Interviewer: The surface to be covered is a patch of strands, loops and helices on a bacterial transposase IS200-like domain, and the binder is a 70-residue miniprotein.

The target: MKFRKNIRLKNYDYNTNGYYFVTICCSGRAKLCLNFKDIIERHLKNLERYEGVKLDYYKLVSNHLHFILILDYPLGKANALPLHHYIQDFKSKTTLEIKKNGFVNERFWQPNYYEHIIRNEKALDKIRKYVEYNSIVEKLDWNKLDKDCLC

The starting binder: NEDSPDNPLFSVRIDLRDGNRLMVYDVPARAKDDKHIRRRARRLQRSYAKELGLDMDSENFDWEIEATKQ

Predicted starting complex, target first:
Amino acid sequence: MKFRKNIRLKNYDYNTNGYYFVTICCSGRAKLCLNFKDIIERHLKNLERYEGVKLDYYKLVSNHLHFILILDYPLGKANALPLHHYIQDFKSKTTLEIKKNGFVNERFWQPNYYEHIIRNEKALDKIRKYVEYNSIVEKLDWNKLDKDCLC
Amino acid sequence: NEDSPDNPLFSVRIDLRDGNRLMVYDVPARAKDDKHIRRRARRLQRSYAKELGLDMDSENFDWEIEATKQ
């Protein structure tokens, strides 16, 4: 069953196409991500097998993964899947394979993920530069990036 | 005792949106039926919103919950 706020946001574009900046963290902030780098990167790249899905950029660090995913479905495509479907698929498949390779705890990933949709190429370039040139990704000014996306 | 193993297991997705920023939670939860999972999901939502410092009454706040019986 599904339920939501009665009044939808007036200033938000509910179109699913765009660039999505995603952050997924290891459970308990464990520094285990790089131990399973090859498994994580392979499943991340495998997301491109889905129609309309492209991996733009990613950075894997000790306790979290950042990536930019492009959803670009043809106009009016009825079969477009929401981003959380691809994230759930990624988490499930990585966790299964990571457990087969010696991970013993029940959860590898935190049960949440962070998402920021970017609808502006200028904002996208800023996010790429933050991730590429600066280890201070968690210091991204989301309010500034949102302003650039809305313009 | 909502956590009884006799109660159905649900996959609960909770979306908390503040403009273009979205935090998505996907957690297992047990509940007797649809009425009880709805109440439990709303409690989880309030707890997560508090943790994130979100104002659930803001015009820029939106949310969605989906509970799927396993």
């Amino acid at each position: 069953m599904k339920f939501r706020k009665n009044i939808r946001l007036k200033n938000y574009d509910y179109n699913t196409n765009g660039y999505y900046f995603v952050t997924i963290c290891c459970s308990g902030r464990a520094k285990l991500c790089l131990n399973f780098k090859d498994i994580i990167e392979r499943h991340l790249k495998n997301l491109e097998r889905y129609e309309g899905v492209k991996l733009d950029y990613y950075k894997l660090v000790s306790n979290h993964l950042h990536f930019i995913l492009i959803l670009d479905y043809p106009l009016g495509k009825a079969n477009a899947l929401p981003l959380h479907h691809y994230i759930q698929d990624f988490k499930s498949k990585t966790t299964l394979e990571i457990k087969k390779n010696g991970f013993v705890n029940e959860r590898f990933w935190q049960p949440n993920y962070y998402e920021h949709i970017i609808r502006n190429e200028k904002a996208l370039d800023k996010i790429r530069k933050y991730v590429e040139y600066n280890s201070i990704v968690e210091k991204l000014d989301w309010n500034k990036l949102d302003k650039d996306c809305l313009c | 005792n909502e956590d009884s193993p006799d109660n159905p297991l649900f996959s609960v997705r909770i979306d908390l949106r503040d403009g273009n920023r979205l935090m998505v939670y996907d957690v297992p939860a047990r509940a007797k039926d649809d009425k009880h999972i709805r109440r439990r999901a709303r409690r989880l939502q309030r707890s997560y919103a508090k943790e994130l410092g979100l104002d659930m009454d803001s015009e820029n706040f939106d949310w969605e919950i989906e509970a799927t019986k396993q």

Designer: Structures here are computed, as is every verdict on whether a swap helps or hurts; nothing is measured. Swaps are always in the binder, and the residues they touch are the target's.

Interviewer: The start has no reliable pose, so no known contacts. Round one takes arginine 17 to methionine, leucine 22 to arginine and arginine 38 to glutamate. True or false: this outperforms it.

Designer: True, by a wide predicted margin, and it becomes the parent sequence. The binder's Arg22, on its second strand, pairs backbones with Glu115 and forms a salt bridge to it. Its helical Glu38 bridges to Lys5 and rests on Phe3, while Met17 makes no steady contact. Matching charges plausibly help, but no swap is isolated.

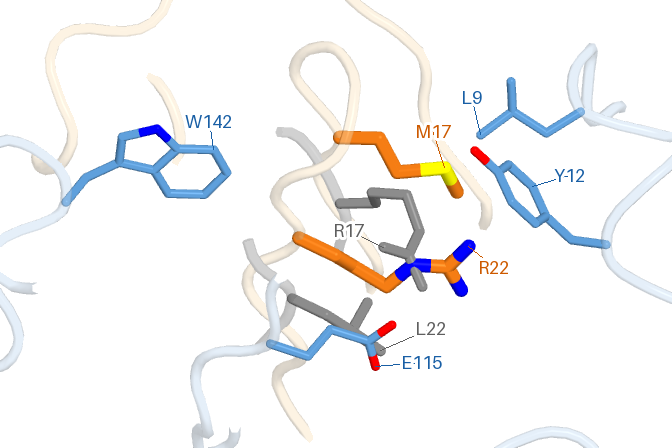
Leucine 22 to arginine and arginine 17 to methionine near target Glu115 and Trp142, with old side chains gray, new ones orange and target residues blue. Only one of the repeated predictions is pictured each time, with dashes for its possible hydrogen bonds; a bond that most other predictions lack is treated as absent in the text.

Interviewer: Next, leucine 16 to glutamate, arginine 22 to tyrosine, phenylalanine 61 to tyrosine and glutamate 66 to glutamine. The old residues respectively graze Trp142, hold Glu115, hydrogen-bond to Arg8 through the backbone and bridge to Arg4. Gain or loss?

Designer: A large predicted loss, with no dependable pose. Removing two salt bridges may explain it.

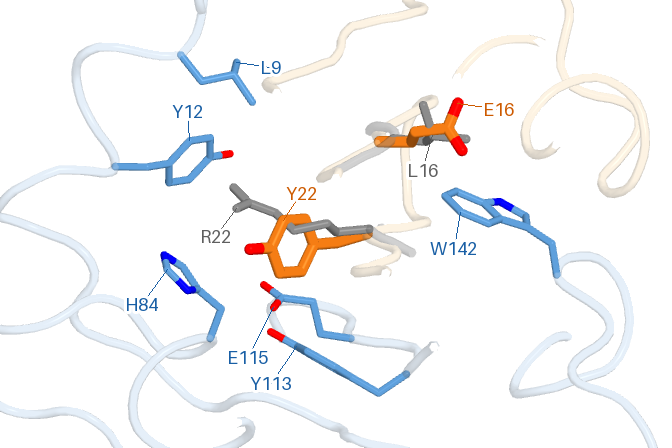
Arginine 22 to tyrosine and leucine 16 to glutamate, overlaid near target Glu115 and Trp142.

Interviewer: Take arginine 21 to threonine, aspartate 34 to asparagine, glutamate 38 to glutamine and glutamate 51 to glutamine. The arginine lies against Tyr114, His116, Trp142 and Leu150; the acids meet Met1, Lys5 and Lys139. Harmful or helpful?

Designer: Very harmful in the model. The binder's Thr21 keeps Tyr114 and hydrogen-bonds to His116, but seems too short for the rest. Both lysine salt bridges go too.

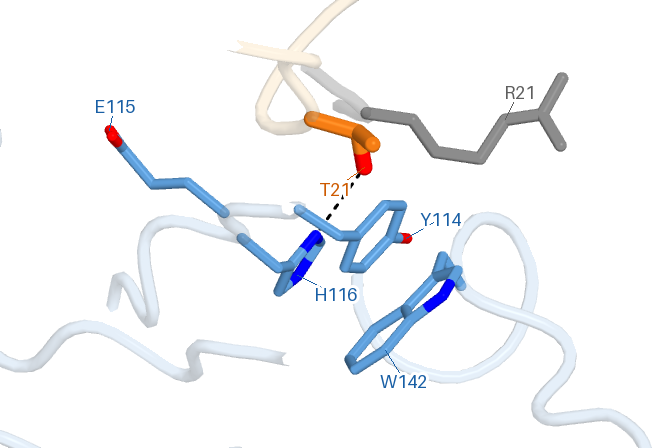
Arginine 21 to threonine, overlaid near target Tyr114, His116 and Trp142.

Interviewer: On the third strand: glutamate 66 to threonine, alanine 67 to phenylalanine and lysine 69 to arginine. The first bridges to Arg4; the others pair backbones with Phe3 and Met1. How well does this bind?

Designer: Much less well, by prediction. No trustworthy pose remains, though disturbed strand pairing is a possible cause.

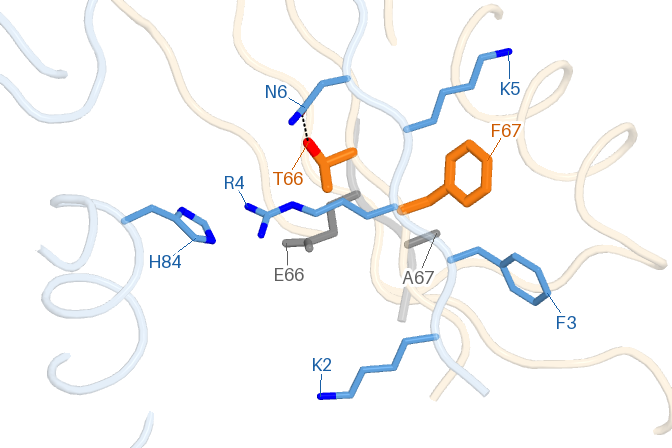
Glutamate 66 to threonine and alanine 67 to phenylalanine beside target Phe3 and Arg4.

Interviewer: Consider arginine 21 to leucine, leucine 52 to alanine and lysine 69 to arginine. The first two touch Trp142, the last Met1. Is that bad news?

Designer: Yes, predicted binding drops steeply and the pose is uncertain. Shorter side chains may leave Trp142 uncovered.

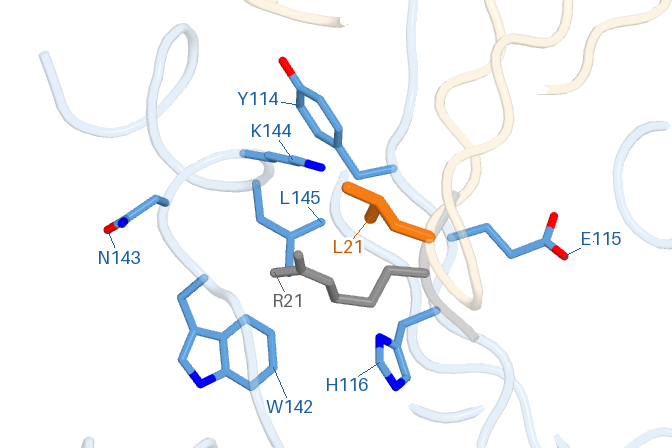
Arginine 21 to leucine near target Tyr114, His116 and Trp142.

Interviewer: In the helix, try glutamate 38 to arginine and leucine 52 to isoleucine, where the parent meets Phe3, Lys5 and Trp142. Is binding lower or higher?

Designer: Higher, as computed, making this the parent sequence. The binder's Ile52 still packs against Trp142 and adds a backbone hydrogen bond to it, and its Gly53 bonds to Asn143. Arg38 in the binder keeps Phe3. Salt bridges to Lys5 and Lys139 disappear, so they seem dispensable; a better-seated helix end may compensate.

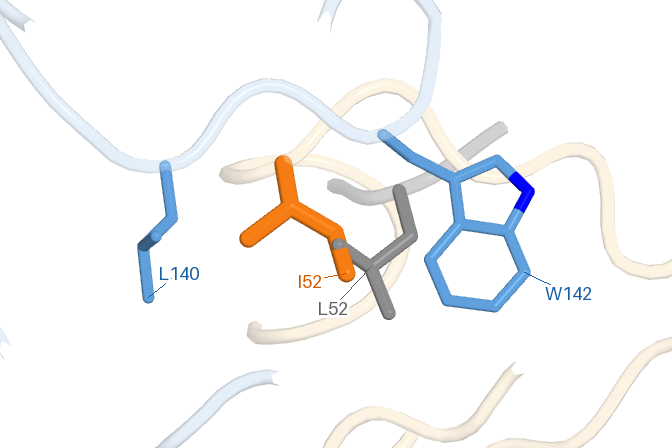
Leucine 52 to isoleucine beside target Leu140 and Trp142.

Interviewer: Now arginine 13 to phenylalanine, arginine 21 to lysine, arginine 22 to phenylalanine and glutamate 64 to glycine. These touch, in order, His84; the Tyr114 cluster and Asp146; Glu115; and Lys2 and Arg4. True or false: this beats the parent.

Designer: False; it is predicted to fall far short, without a settled pose. Lysine keeps the charge but lacks arginine's flat hydrogen-bonding tip, and glycine could loosen the third strand.

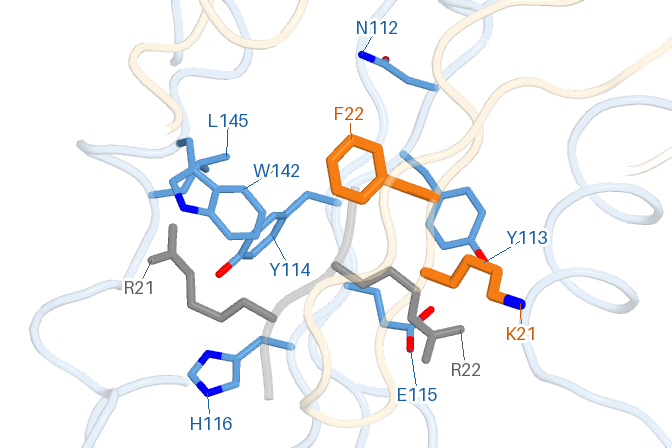
Arginine 21 to lysine and arginine 22 to phenylalanine, overlaid near target Tyr114 and Glu115.

Interviewer: What about arginine 22 to leucine and valine 24 to alanine, which pair with and lean on Glu115 and Tyr113? Gain or loss?

Designer: A heavy computed loss, with no clear pose. Leucine cannot complement the acid, and alanine is a poorer strand former, so the pairing may weaken.

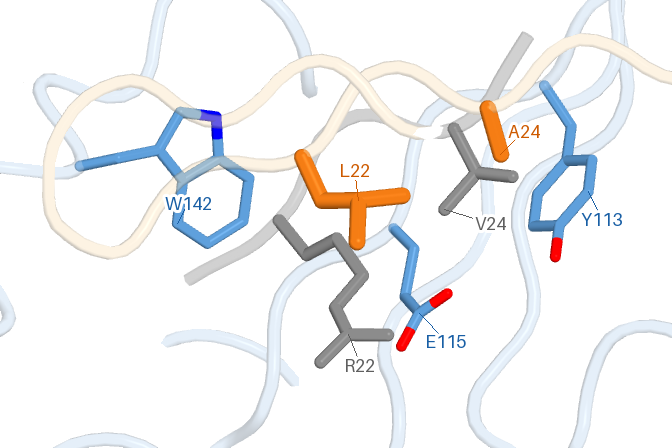
Arginine 22 to leucine and valine 24 to alanine beside target Tyr113 and Glu115.

Interviewer: Then arginine 21 to glutamine, tyrosine 25 to lysine and glutamate 66 to arginine. The arginine bridges to Asp146, the tyrosine hydrogen-bonds to Asn112, and the glutamate brushes Met1 and Lys2. Harmful or helpful?

Designer: Predicted to be very harmful, and no pose holds up. Glutamine cannot form that salt bridge, and the new arginine may be repelled by Lys2.

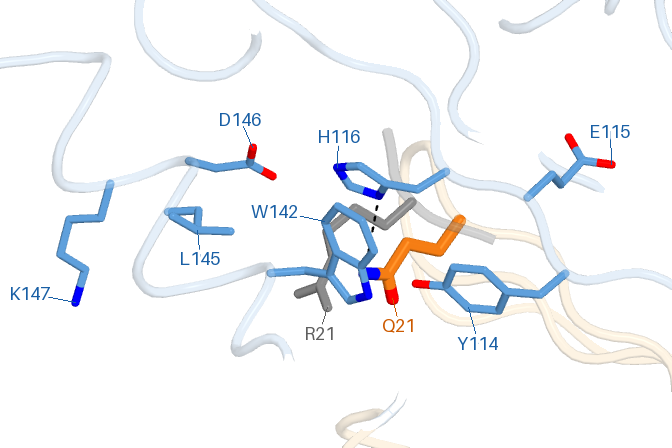
Arginine 21 to glutamine near target Tyr114, Trp142 and Asp146.

Interviewer: Take tyrosine 25 to threonine, arginine 38 to glutamate and alanine 67 to leucine, which contact Asn112, Phe3 and Met1. How does binding fare?

Designer: Far worse, in the prediction. The binder's Leu67 adds packing on Met1 and Phe3, and its Glu38 keeps Phe3. But its Thr25 loses the Asn112 hydrogen bond and its Arg21 lets go of Tyr114, which may cost more.

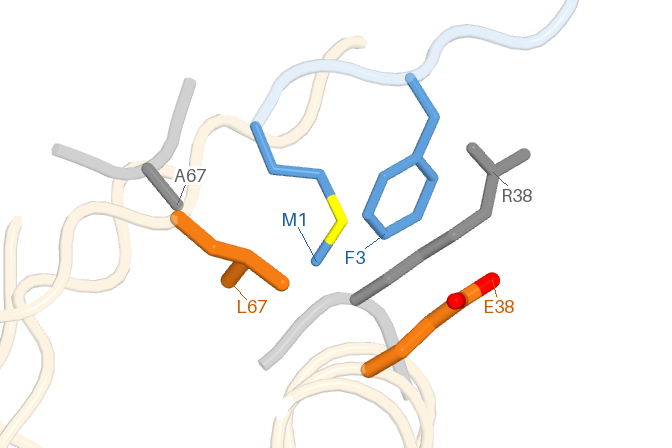
Alanine 67 to leucine and arginine 38 to glutamate beside target Met1 and Phe3.

Interviewer: Is valine 24 to alanine with aspartate 62 to asparagine bad news? The valine sits on Tyr113, and the aspartate bonds to Asn6's backbone.

Designer: Yes, modelled binding falls sharply and the pose is unresolved. Both variants with this alanine fare badly, suggesting that valine's branched side chain matters.

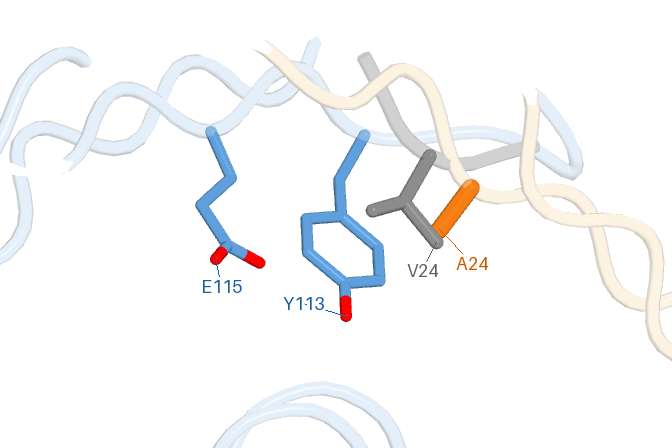
Valine 24 to alanine beside target Tyr113 and Glu115.

Interviewer: Next come arginine 22 to alanine, alanine 41 to tryptophan, leucine 54 to tyrosine and alanine 67 to glutamine. They currently meet Glu115, Phe3 (faintly), Trp142 and Met1. Lower or higher?

Designer: Much lower, by prediction, with no credible pose. Side-chain contact with Glu115 is presumably lost, and the new rings may crowd the interface.

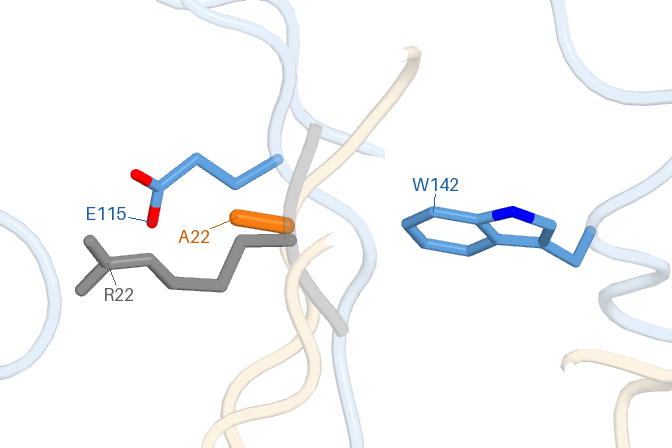
Arginine 22 to alanine, overlaid near target Glu115 and Trp142.

Interviewer: Try arginine 13 to methionine, tyrosine 25 to phenylalanine and glutamate 66 to aspartate, now touching His84, Asn112 and, lightly, Met1 and Lys2. True or false: this outperforms the parent.

Designer: False; the computed result is far worse, the pose undetermined. Phenylalanine lacks the hydroxyl that probably bonds to Asn112, though all three swaps are suspects.

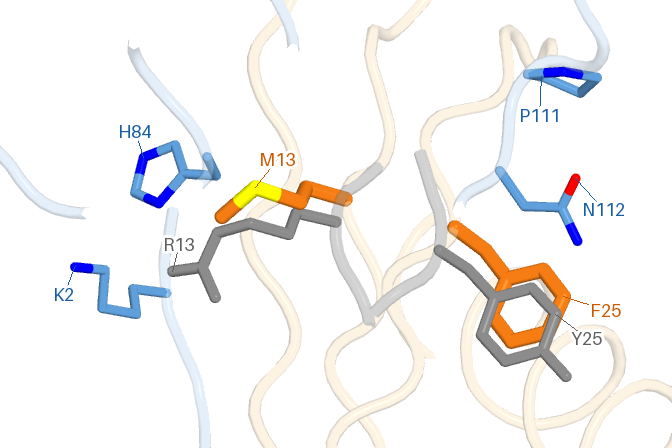
Tyrosine 25 to phenylalanine and arginine 13 to methionine near target His84 and Asn112.

Interviewer: Consider asparagine 20 to aspartate, arginine 21 to proline, arginine 22 to leucine and methionine 23 to tyrosine. This run lies along Asn112 to Arg119, with the methionine also against Leu140 and Trp142. Gain or loss?

Designer: A large expected loss, leaving no firm pose. Proline likely distorts the pairing strand, and tyrosine may not fit methionine's space.

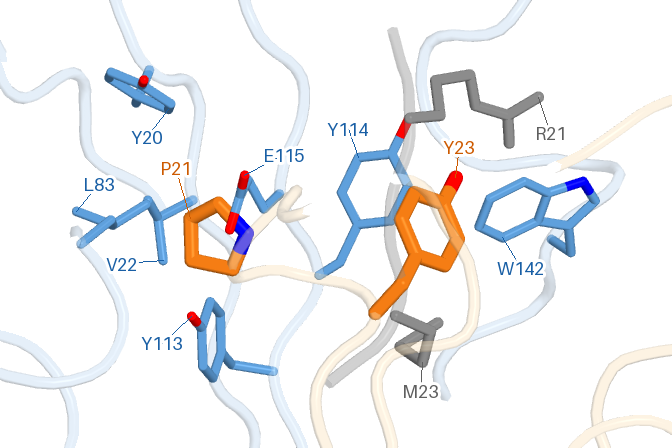
Methionine 23 to tyrosine and arginine 21 to proline, overlaid near target Tyr114 and Trp142.

Interviewer: Now aspartate 18 to isoleucine, aspartate 26 to histidine, glutamate 64 to histidine and glutamate 66 to tyrosine. The first touches Trp142, the second Gln88 and Pro111, and both glutamates lie by Lys2. Harmful or helpful?

Designer: Strongly harmful, as modelled. The binder shifts: its His26 bonds to His84, Tyr66 reaches Arg8 and Lys10, His64 skims Asn6, and Ile18 finds no steady partner. Backbone pairing with Pro111 and Ile117 is lost, which probably outweighs the new contacts.

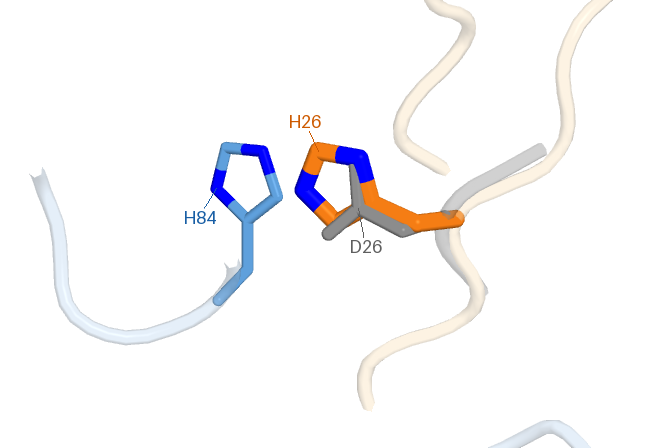
Aspartate 26 to histidine, overlaid near target His84.

Interviewer: Take asparagine 20 to aspartate, aspartate 26 to threonine, aspartate 62 to asparagine and glutamate 66 to leucine. The asparagine bonds to Ile117 and Arg119; the others meet Pro111, Asn6 and, barely, Lys2. How well does this bind?

Designer: Better than before, by prediction, so it is carried forward. The binder's Asp20 keeps Ile117 and turns the Arg119 hydrogen bond into a salt bridge. Its Thr26 retains Pro111, Leu66 packs on Lys2, and Asn62 just grazes Lys5. Charge pairing and strand-friendly side chains may both contribute. The swaps at 20 and 62 also appeared in losing rounds, so their companions were likelier at fault there.

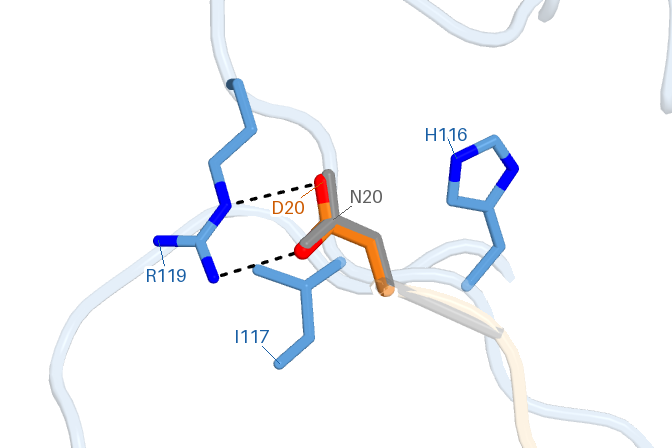
Asparagine 20 to aspartate beside target Ile117 and Arg119.

Interviewer: Which design is best overall?

Designer: That one, combining rounds one, six and sixteen, with position 38 back at arginine. Its predicted interface is confident and far better than the start's.

The final binder: NEDSPDNPLFSVRIDLMDGDRRMVYTVPARAKDDKHIRRRARRLQRSYAKEIGLDMDSENFNWEILATKQ

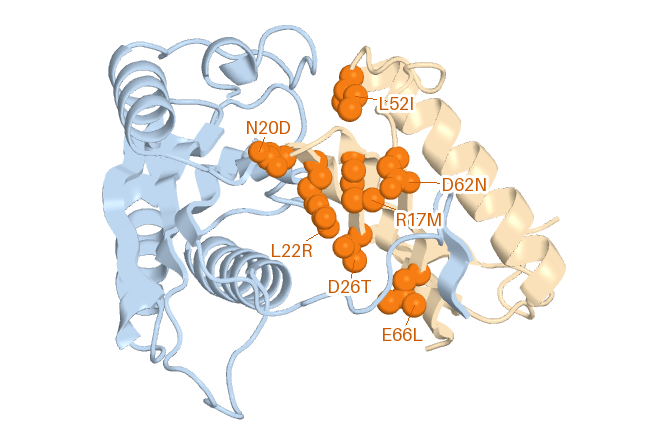
The final complex, target pale blue and binder pale orange, with side chains that differ from the start as orange spheres.

Interviewer: What does this target want?

Designer: The predictions favor two paired strands. Binder positions 20 to 26 run along the target's Pro111 to Ile117, with an acid at 20 for Arg119, arginine at 21 for Tyr114, Trp142 and Asp146, arginine at 22 for Glu115, methionine at 23 against Leu140 and Trp142, valine at 24 on Tyr113 and tyrosine at 25 for Asn112. Binder positions 63 to 67 pair with Met1 to Lys5, with glutamate at 64 bridging Lys2 and Arg4. Aliphatic side chains at 52 and 54 cover Trp142.

They disfavor replacing either central arginine, shrinking the valine, removing the tyrosine's hydroxyl, or putting proline or glycine in those strands. Since swaps always came in groups, each preference remains an inference.